The target is an OmpA-like domain-containing protein from Mycobacterium heckeshornense, possibly a single domain of it. The site is a helical face, with a neighboring strand and loop, and the binder is an antibody Fv.

Target sequence: MPLPTTHVFHHPFQPHPRGHRTLKQGGLIHREHPTHITVNGYSDNTGDDAVNVSLSDNRANSVADFLIAKGVTGDRITAKGMGAANPVAGNDTPEGRARNRRVEIVVS

Starting heavy chain (HC) and light chain (LC): VH: DVQLQESGPGLVKPSQSLSLTCSVTGYSIKSYGRQNWIRQFPGNKLEWMGYINYNGITFYNPSLKNRVSITRDTSKNQFFLKLNSVTAEDTARYYCTRDRPSGYYWGQGTLVTVSA VL: DIVMTQSQKFMSTSVGDRVSITCKASQNVGSFLAWYQQKPGQSPKLLIYSASFRQTGVPDRFTGSGSGTDFTLTINNMKSEDLADYFCQQNSNGTITFGAGTKLELK

Predicted complex (target, then binder):
């Protein structure tokens, strides 16, 4: 069985040369092996839960939009806003909050 | 063949509630995406009212927060708008829509007039 | 509350022209910007998403550009079927707001 592969992008994700290169190098843009792509958006822990889910859902959707613009079929993608779940850094510093404001792409 | 179709009364009296149904074919409202209500006033101004997403989580336009409610019935593949305490300023064409990643789809819209 | 401003309510143009429609956000919206076309009697139709990506089926004469606060929709080689209302829309902060629209008309 193929193992899941995870790619991480930090907010703000935009069609920036670095972000585009990472997705292209990961094979997601080339569509050669149609697999399921899960796009999980995350926020920091500031704000209430409903707002955080909405913001993180927008982050996930912006990455999904980019993938679709580059030829990934939309039915291969599930995008989810995870809110403030699964922090990767402390939320008590601006730097930690910036690391938590991210998108993870899981290929399975 | 994705289709969203709005239905409900075209005339509502002031102070009453406006209730609309969006009937969906071609995808499941439990699938990834967001189901929105957007209205267009005379003079073409567009206003997003809120959404209910694939998990049933709602988010509303803050300017309508205490008046708007969006719900769904996944067994009928329908979602609903309720707008309380309407005035003539709520007269508009009401659209149900779906966005990303399955595409961007709009219903035909239904005109609702608020008049005595 | 993010206000989207389309300073030109009407624009007169001719077939074959290059037309540029602008949209300004009251605060930085990054690339979370879409453009919609609406013809009389029809629902709005998405043209451009994420500031610069064309929706499937949209002709390549439509291009979107900009980021942050200043955005432009450009129509190269304008055609009569492009006469419509055009709206920008942001969704950078979880809420969605639209510009007031720009109507293209023939000279």
């Amino acid at each position: 069985m193929p193992l899941p592969t995870t790619h991480v992008f930090h907010h703000p994700f935009q069609p920036h040369p670095r972000g585009h290169r990472t997705l292209k190098q990961g094979g997601l843009i080339h569509r050669e092996h149609p697999t399921h792509i899960t796009v999980n958006g995350y926020s920091d822990n500031t704000g209430d839960d409903a707002v955080n889910v909405s913001l993180s859902d927008n982050r996930a959707n912006s990455v999904a939009d980019f993938l679709i613009a580059k030829g990934v079929t939309g039915d291969r993608i599930t995008a989810k806003g995870m809110g403030a779940a699964n922090p990767v850094a402390g939320n008590d510093t601006p730097e930690g909050r910036a690391r938590n404001r991210r998108v993870e792409i899981v290929v399975s | 063949d994705v289709q969203l179709q709005e239905s409900g009364p075209g005339l509502v009296k002031p102070s009453q509630s406006l209730s609309l149904t969006c009937s969906v074919t071609g995808y499941s409202i439990k699938s990834y995406g967001r189901q929105n209500w957007i209205r267009q006033f005379p003079g073409n101004k567009l206003e997003w009212m809120g959404y209910i997403n694939y998990n049933g989580i709602t988010f509303y336009n803050p300017s309508l927060k205490n008046r708007v409610s969006i719900t769904r019935d996944t067994s009928k593949n329908q979602f609903f708008l309720k707008l309380n305490s309407v005035t003539a300023e709520d007269t508009a064409r009401y659209y149900c829509t779906r966005d990303r990643p399955s595409g961007y789809y709009w219903g035909q819209g239904t005109l609702v007039t608020v008049s005595a | 509350d993010i206000v989207m401003t389309q300073s030109q309510k009407f624009m007169s143009t001719s077939v074959g022209d290059r037309v540029s429609i602008t949209c300004k956000a009251s605060q930085n919206v990054g690339s979370f910007l879409a453009w919609y076309q609406q013809k009389p009697g029809q629902s709005p139709k998405l043209l451009i998403y994420s500031a610069s990506f064309r929706q499937t089926g949209v002709p390549d004469r439509f291009t979107g550009s900009g980021s942050g606060t200043d955005f432009t929709l450009t129509i190269n080689n304008m055609k009569s079927e492009d006469l419509a209302d055009y709206f920008c829309q942001q969704n950078s902060n979880g809420t969605i707001t639209f510009g007031a629209g720009t109507k293209l008309e023939l000279k």

Numbering runs sequentially along each chain rather than following an antibody scheme, and residues without an HC or LC label belong to the target. All complexes are modeled, so structures and binding outcomes alike are predictions, not measurements. Each round mutates the parent sequence, meaning the best design so far.

Round 1 makes HC R34->E + HC I57->V + LC N91->S, which ranks worse. In the parent sequence, HC R34 and the backbone of LC N91 hydrogen-bond to N58, while HC I57 rests on V53. The mutant cannot be placed reliably, so its contacts are unknown, though reversing a charge near the acidic D57 may be costly.

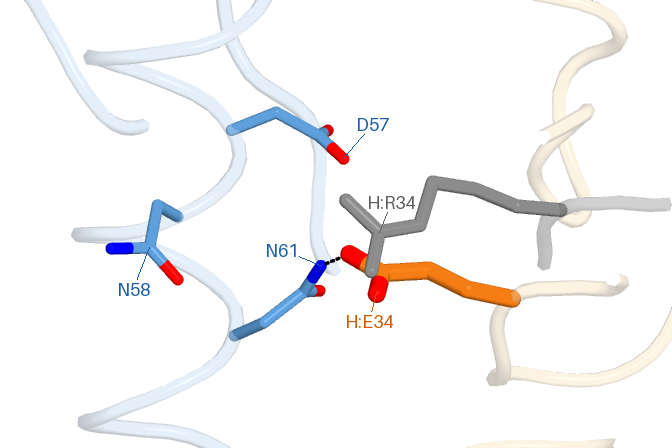
HC R34->E near D57, N58 and N61, with the old side chain gray, the new one orange and target residues blue. Throughout, dashed lines are the polar contacts of just the one model drawn; the text follows the consensus of the predictions, so the two can differ.

In round 2, HC Y54->R + LC Y49->T + LC N91->G is expected to hurt. The replaced HC and LC tyrosines lie against K80 and D65, respectively. No dependable binding geometry emerges, leaving repulsion between the new arginine and K80 as just one possible cause.

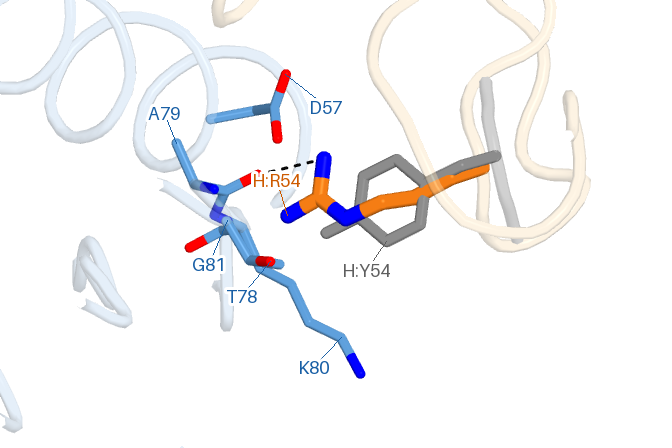
HC Y54->R beside T78, A79 and K80.

Round 3 tries HC R34->I + LC F32->S + LC S50->L, and the calculation disfavors it. Isoleucine cannot reproduce arginine's hydrogen bond to N58, and serine lacks the ring that covers H11 and S62. LC S50 only grazes D65 to begin with. The mutant's placement is too uncertain to show which change matters.

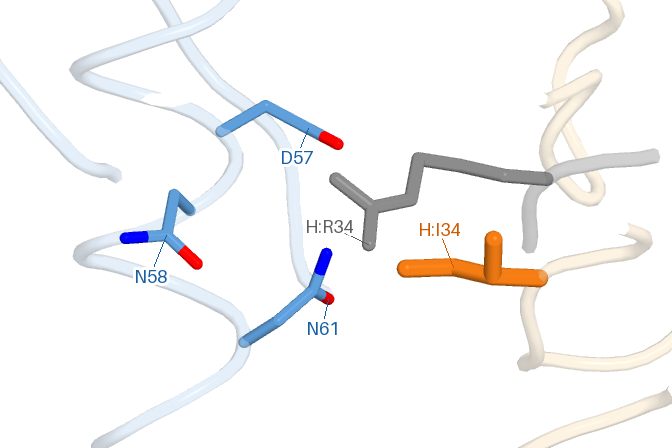
HC R34->I with D57, N58 and N61.

Round 4, HC Y32->W + LC F32->Y, ranks better and becomes the parent sequence. At HC 32, tyrosine hydrogen-bonds to N61 and touches A79, whereas tryptophan spreads across I77, T78 and A79 and bonds to the I77 backbone. LC Y32 keeps the contacts with H11 and S62 and adds N58. Broader aromatic coverage plausibly helps, but either mutation could be responsible.

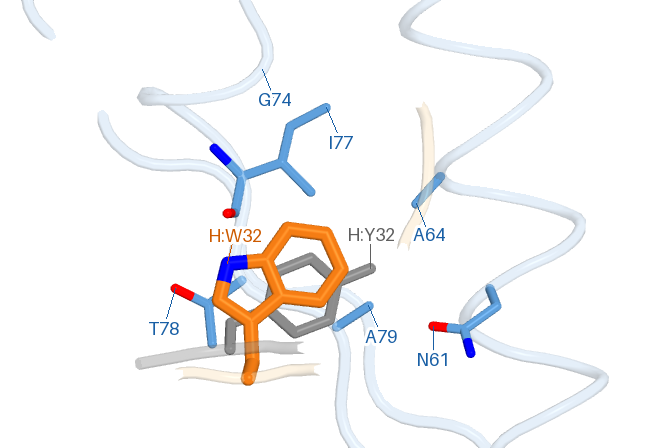
HC Y32->W among N61, I77, T78 and A79.

For round 5, HC W32->Y + HC Y54->E + HC S102->G is predicted to be harmless but no improvement, and is not kept. The restored tyrosine bonds to N61 and the A79 backbone, glutamate lets go of K80, and glycine loosens the contact with I68. New hydrogen bonds from HC R100 to the G74 and I77 backbones may offset the losses.

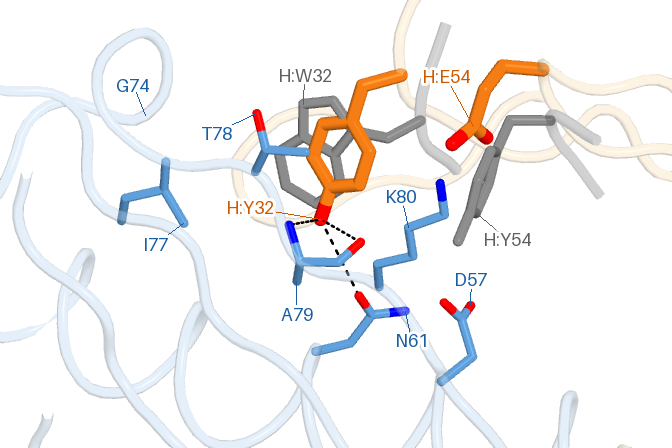
HC W32->Y + HC Y54->E near N61, A79 and K80.

Round 6 introduces LC F53->L, which ranks worse. Phenylalanine spans P15, F66 and A69, while leucine reaches only P15, suggesting that it covers too little of this nonpolar patch. HC W32 also trades its hydrogen bond to I77 for one to N61.

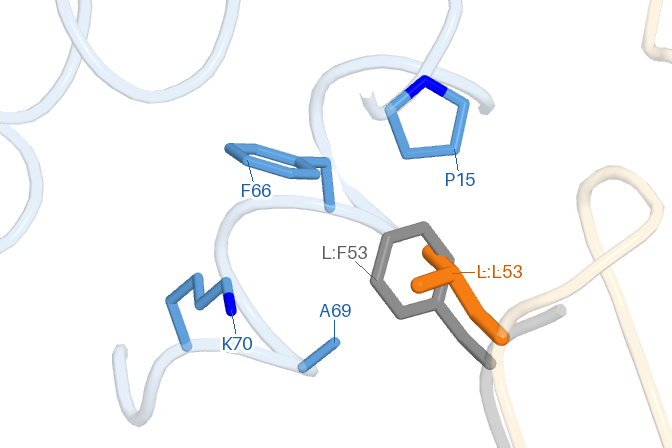
LC F53->L beside P15, F66 and A69.

In round 7, HC Y54->V + HC F59->Y + LC Y32->F is predicted to be harmful. It removes the ring lying on K80, adds a hydroxyl near A50, V51 and S54, and reverts the tyrosine that reaches N58. Without a trustworthy model of the new complex, the cause stays unresolved.

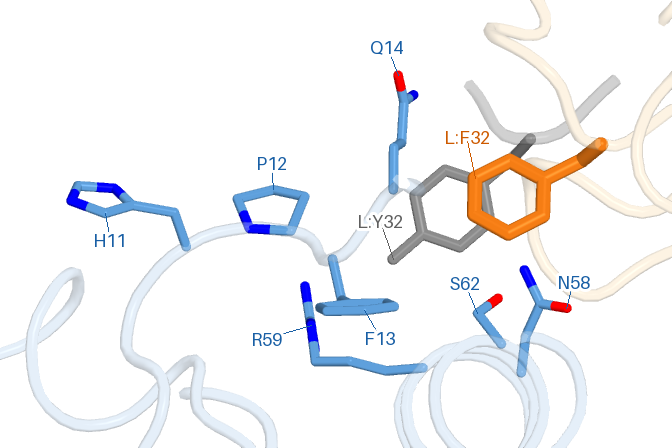
LC Y32->F with H11, N58 and S62.

Round 8 combines HC F59->L + LC S31->N + LC Y49->R and ranks far better, so all three are carried forward. Where tyrosine merely leans on D65, the framework residue LC R49 adds a salt bridge. HC L59 keeps the nonpolar A50 and V51 but leaves the polar S54, and LC 31 stays peripheral, brushing P15 and S62 instead of Q14. Elsewhere, LC N91 engages N58 more closely, while HC W32 loses its bond to I77. Charge pairing is an attractive explanation, although no mutation is tested alone.

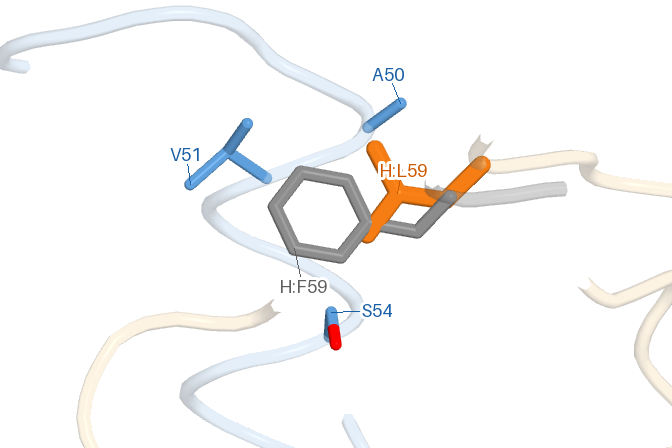
HC F59->L next to A50, V51 and S54.

With LC G30->Y, round 9 ranks about the same, and the parent sequence stands. Glycine has no lasting contact, whereas tyrosine reaches H11 and P12. Meanwhile LC Y32 loses touch with N58, perhaps canceling the gain.

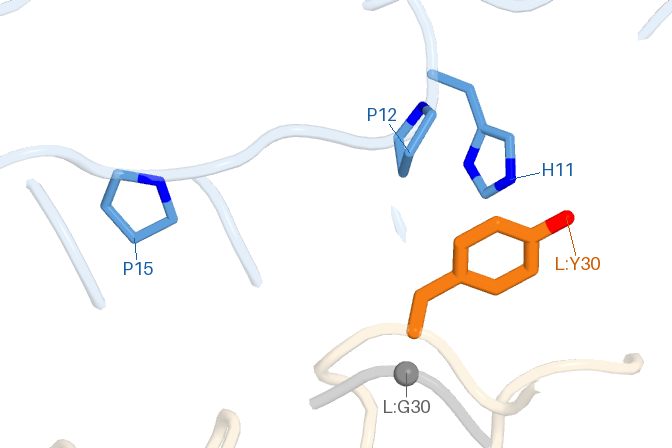
LC G30->Y near H11, P12 and P15.

Round 10, HC L59->Y + HC S102->K, is strongly disfavored by the calculation. Tyrosine adds S54 to the contacts with A50 and V51, and lysine forms a salt bridge to D75 where serine only skims I68 and G74. However, HC P101 loses N61 and A64, and LC N91 loses a hydrogen bond to N58. The new contacts seem not to repay this disruption along the helix.

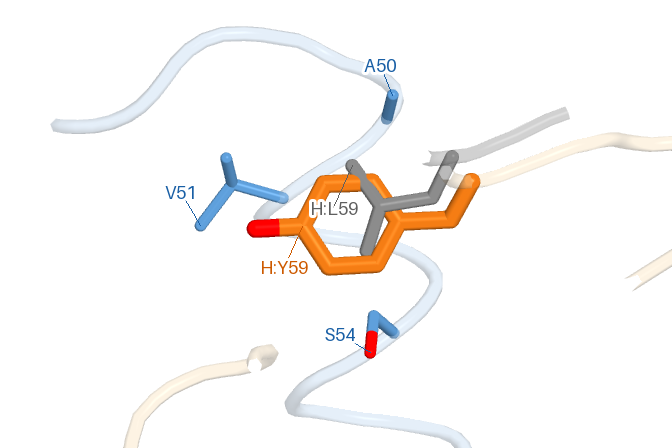
HC L59->Y with A50, V51 and S54.

In round 11, LC S50->T is predicted to be neutral and is not adopted. Threonine turns serine's glancing contact with S62 into a hydrogen bond. Such a bond may gain little because both partners could otherwise bond to water.

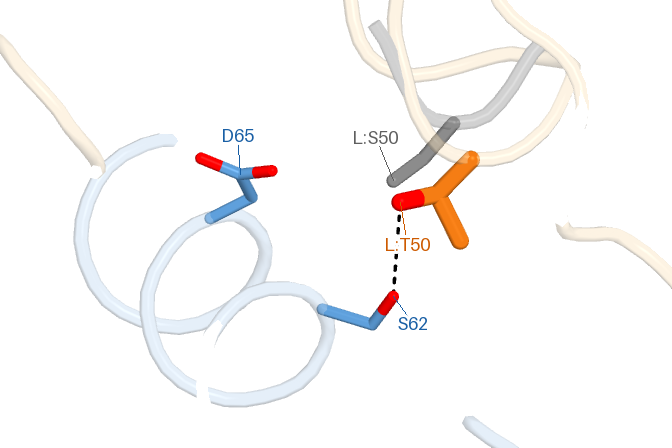
LC S50->T beside S62 and D65.

Round 12 makes HC N53->L + LC R49->H, which is expected to hurt greatly. Leucine settles on V53, which asparagine hardly reaches. Histidine, mostly uncharged at neutral pH, still touches D65 but forms no salt bridge. The binder also shifts, separating HC R34 from N58, HC W32 from A79 and HC L59 from V51. This fits a role for positive charge at LC 49, though the HC mutation could also drive the shift.

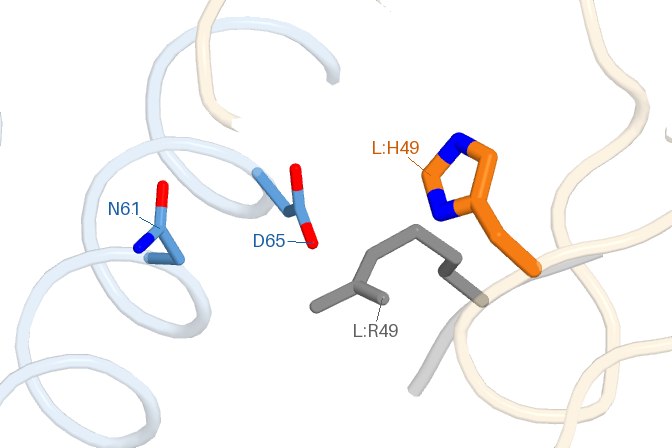
LC R49->H near N61 and D65.

Round 13 repeats LC F53->L, which now ranks better and is kept. In this parent sequence, phenylalanine sits on D65 and F66, and leucine preserves both contacts, while HC W32 extends to K80. Unlike in round 6, the smaller side chain gives up no partner, which may explain the reversal. A mutation's value can depend on the sequence around it.

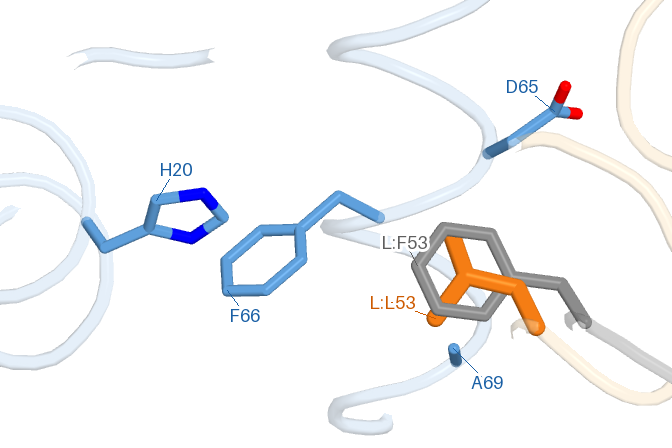
LC F53->L with D65, F66 and A69.

In round 14, HC Y54->W leaves the ranking essentially unchanged, so tyrosine stays. Either ring lies against K80, and the larger one finds no additional partner.

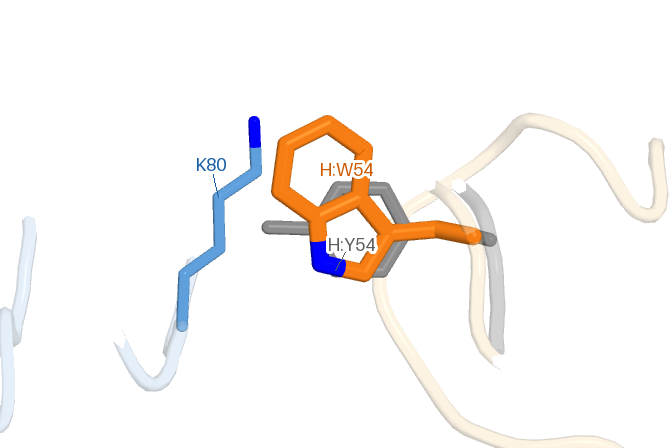
HC Y54->W beside K80.

Round 15 tests HC P101->A, which is expected neither to help nor to hurt and is set aside. Proline contacts N61, A64 and D65. Alanine retains A64 and, unlike proline, has a backbone NH to donate; its new backbone hydrogen bond to N61 may compensate for the reduced packing.

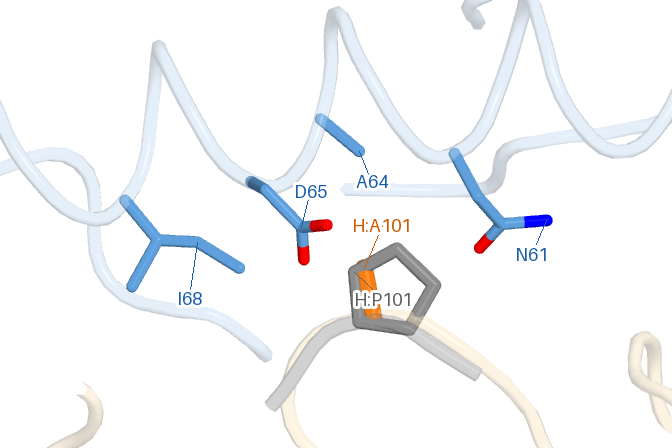
HC P101->A among N61, A64 and D65.

The best design is that of round 13, which ranks far better than the start and has a confidently modeled interface. It carries HC Y32->W + HC F59->L + LC S31->N + LC F32->Y + LC Y49->R + LC F53->L.

Final sequence: VH: DVQLQESGPGLVKPSQSLSLTCSVTGYSIKSWGRQNWIRQFPGNKLEWMGYINYNGITLYNPSLKNRVSITRDTSKNQFFLKLNSVTAEDTARYYCTRDRPSGYYWGQGTLVTVSA VL: DIVMTQSQKFMSTSVGDRVSITCKASQNVGNYLAWYQQKPGQSPKLLIRSASLRQTGVPDRFTGSGSGTDFTLTINNMKSEDLADYFCQQNSNGTITFGAGTKLELK

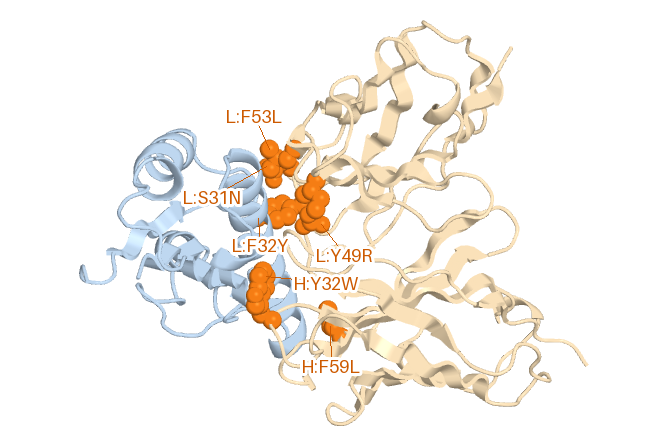
The final complex, with the target pale blue, the binder pale orange and side chains that differ from the start as orange spheres.

Against this target, the predictions favor polar partners along the helix: arginine at LC 49 and tyrosine at HC 104 for D65, HC R34 and LC N91 for N58, and HC Y51 for S54. Around these, they favor tryptophan at HC 32 over the strand from I77 to K80, tyrosine at LC 32 by N58, and leucine at HC 59 on A50 and V51. Most of these preferences rest on combined mutations or modeled contacts alone. Leucine at LC 53, against F66, is favored only once the round 8 mutations are present, while HC 54 accepts either tyrosine or tryptophan.

The predictions disfavor combinations that replace HC R34 or LC N91, remove the charge at LC 49, or put tyrosine at HC 59. They give little reward for extra contacts at the rim, especially those that come at the expense of the helix.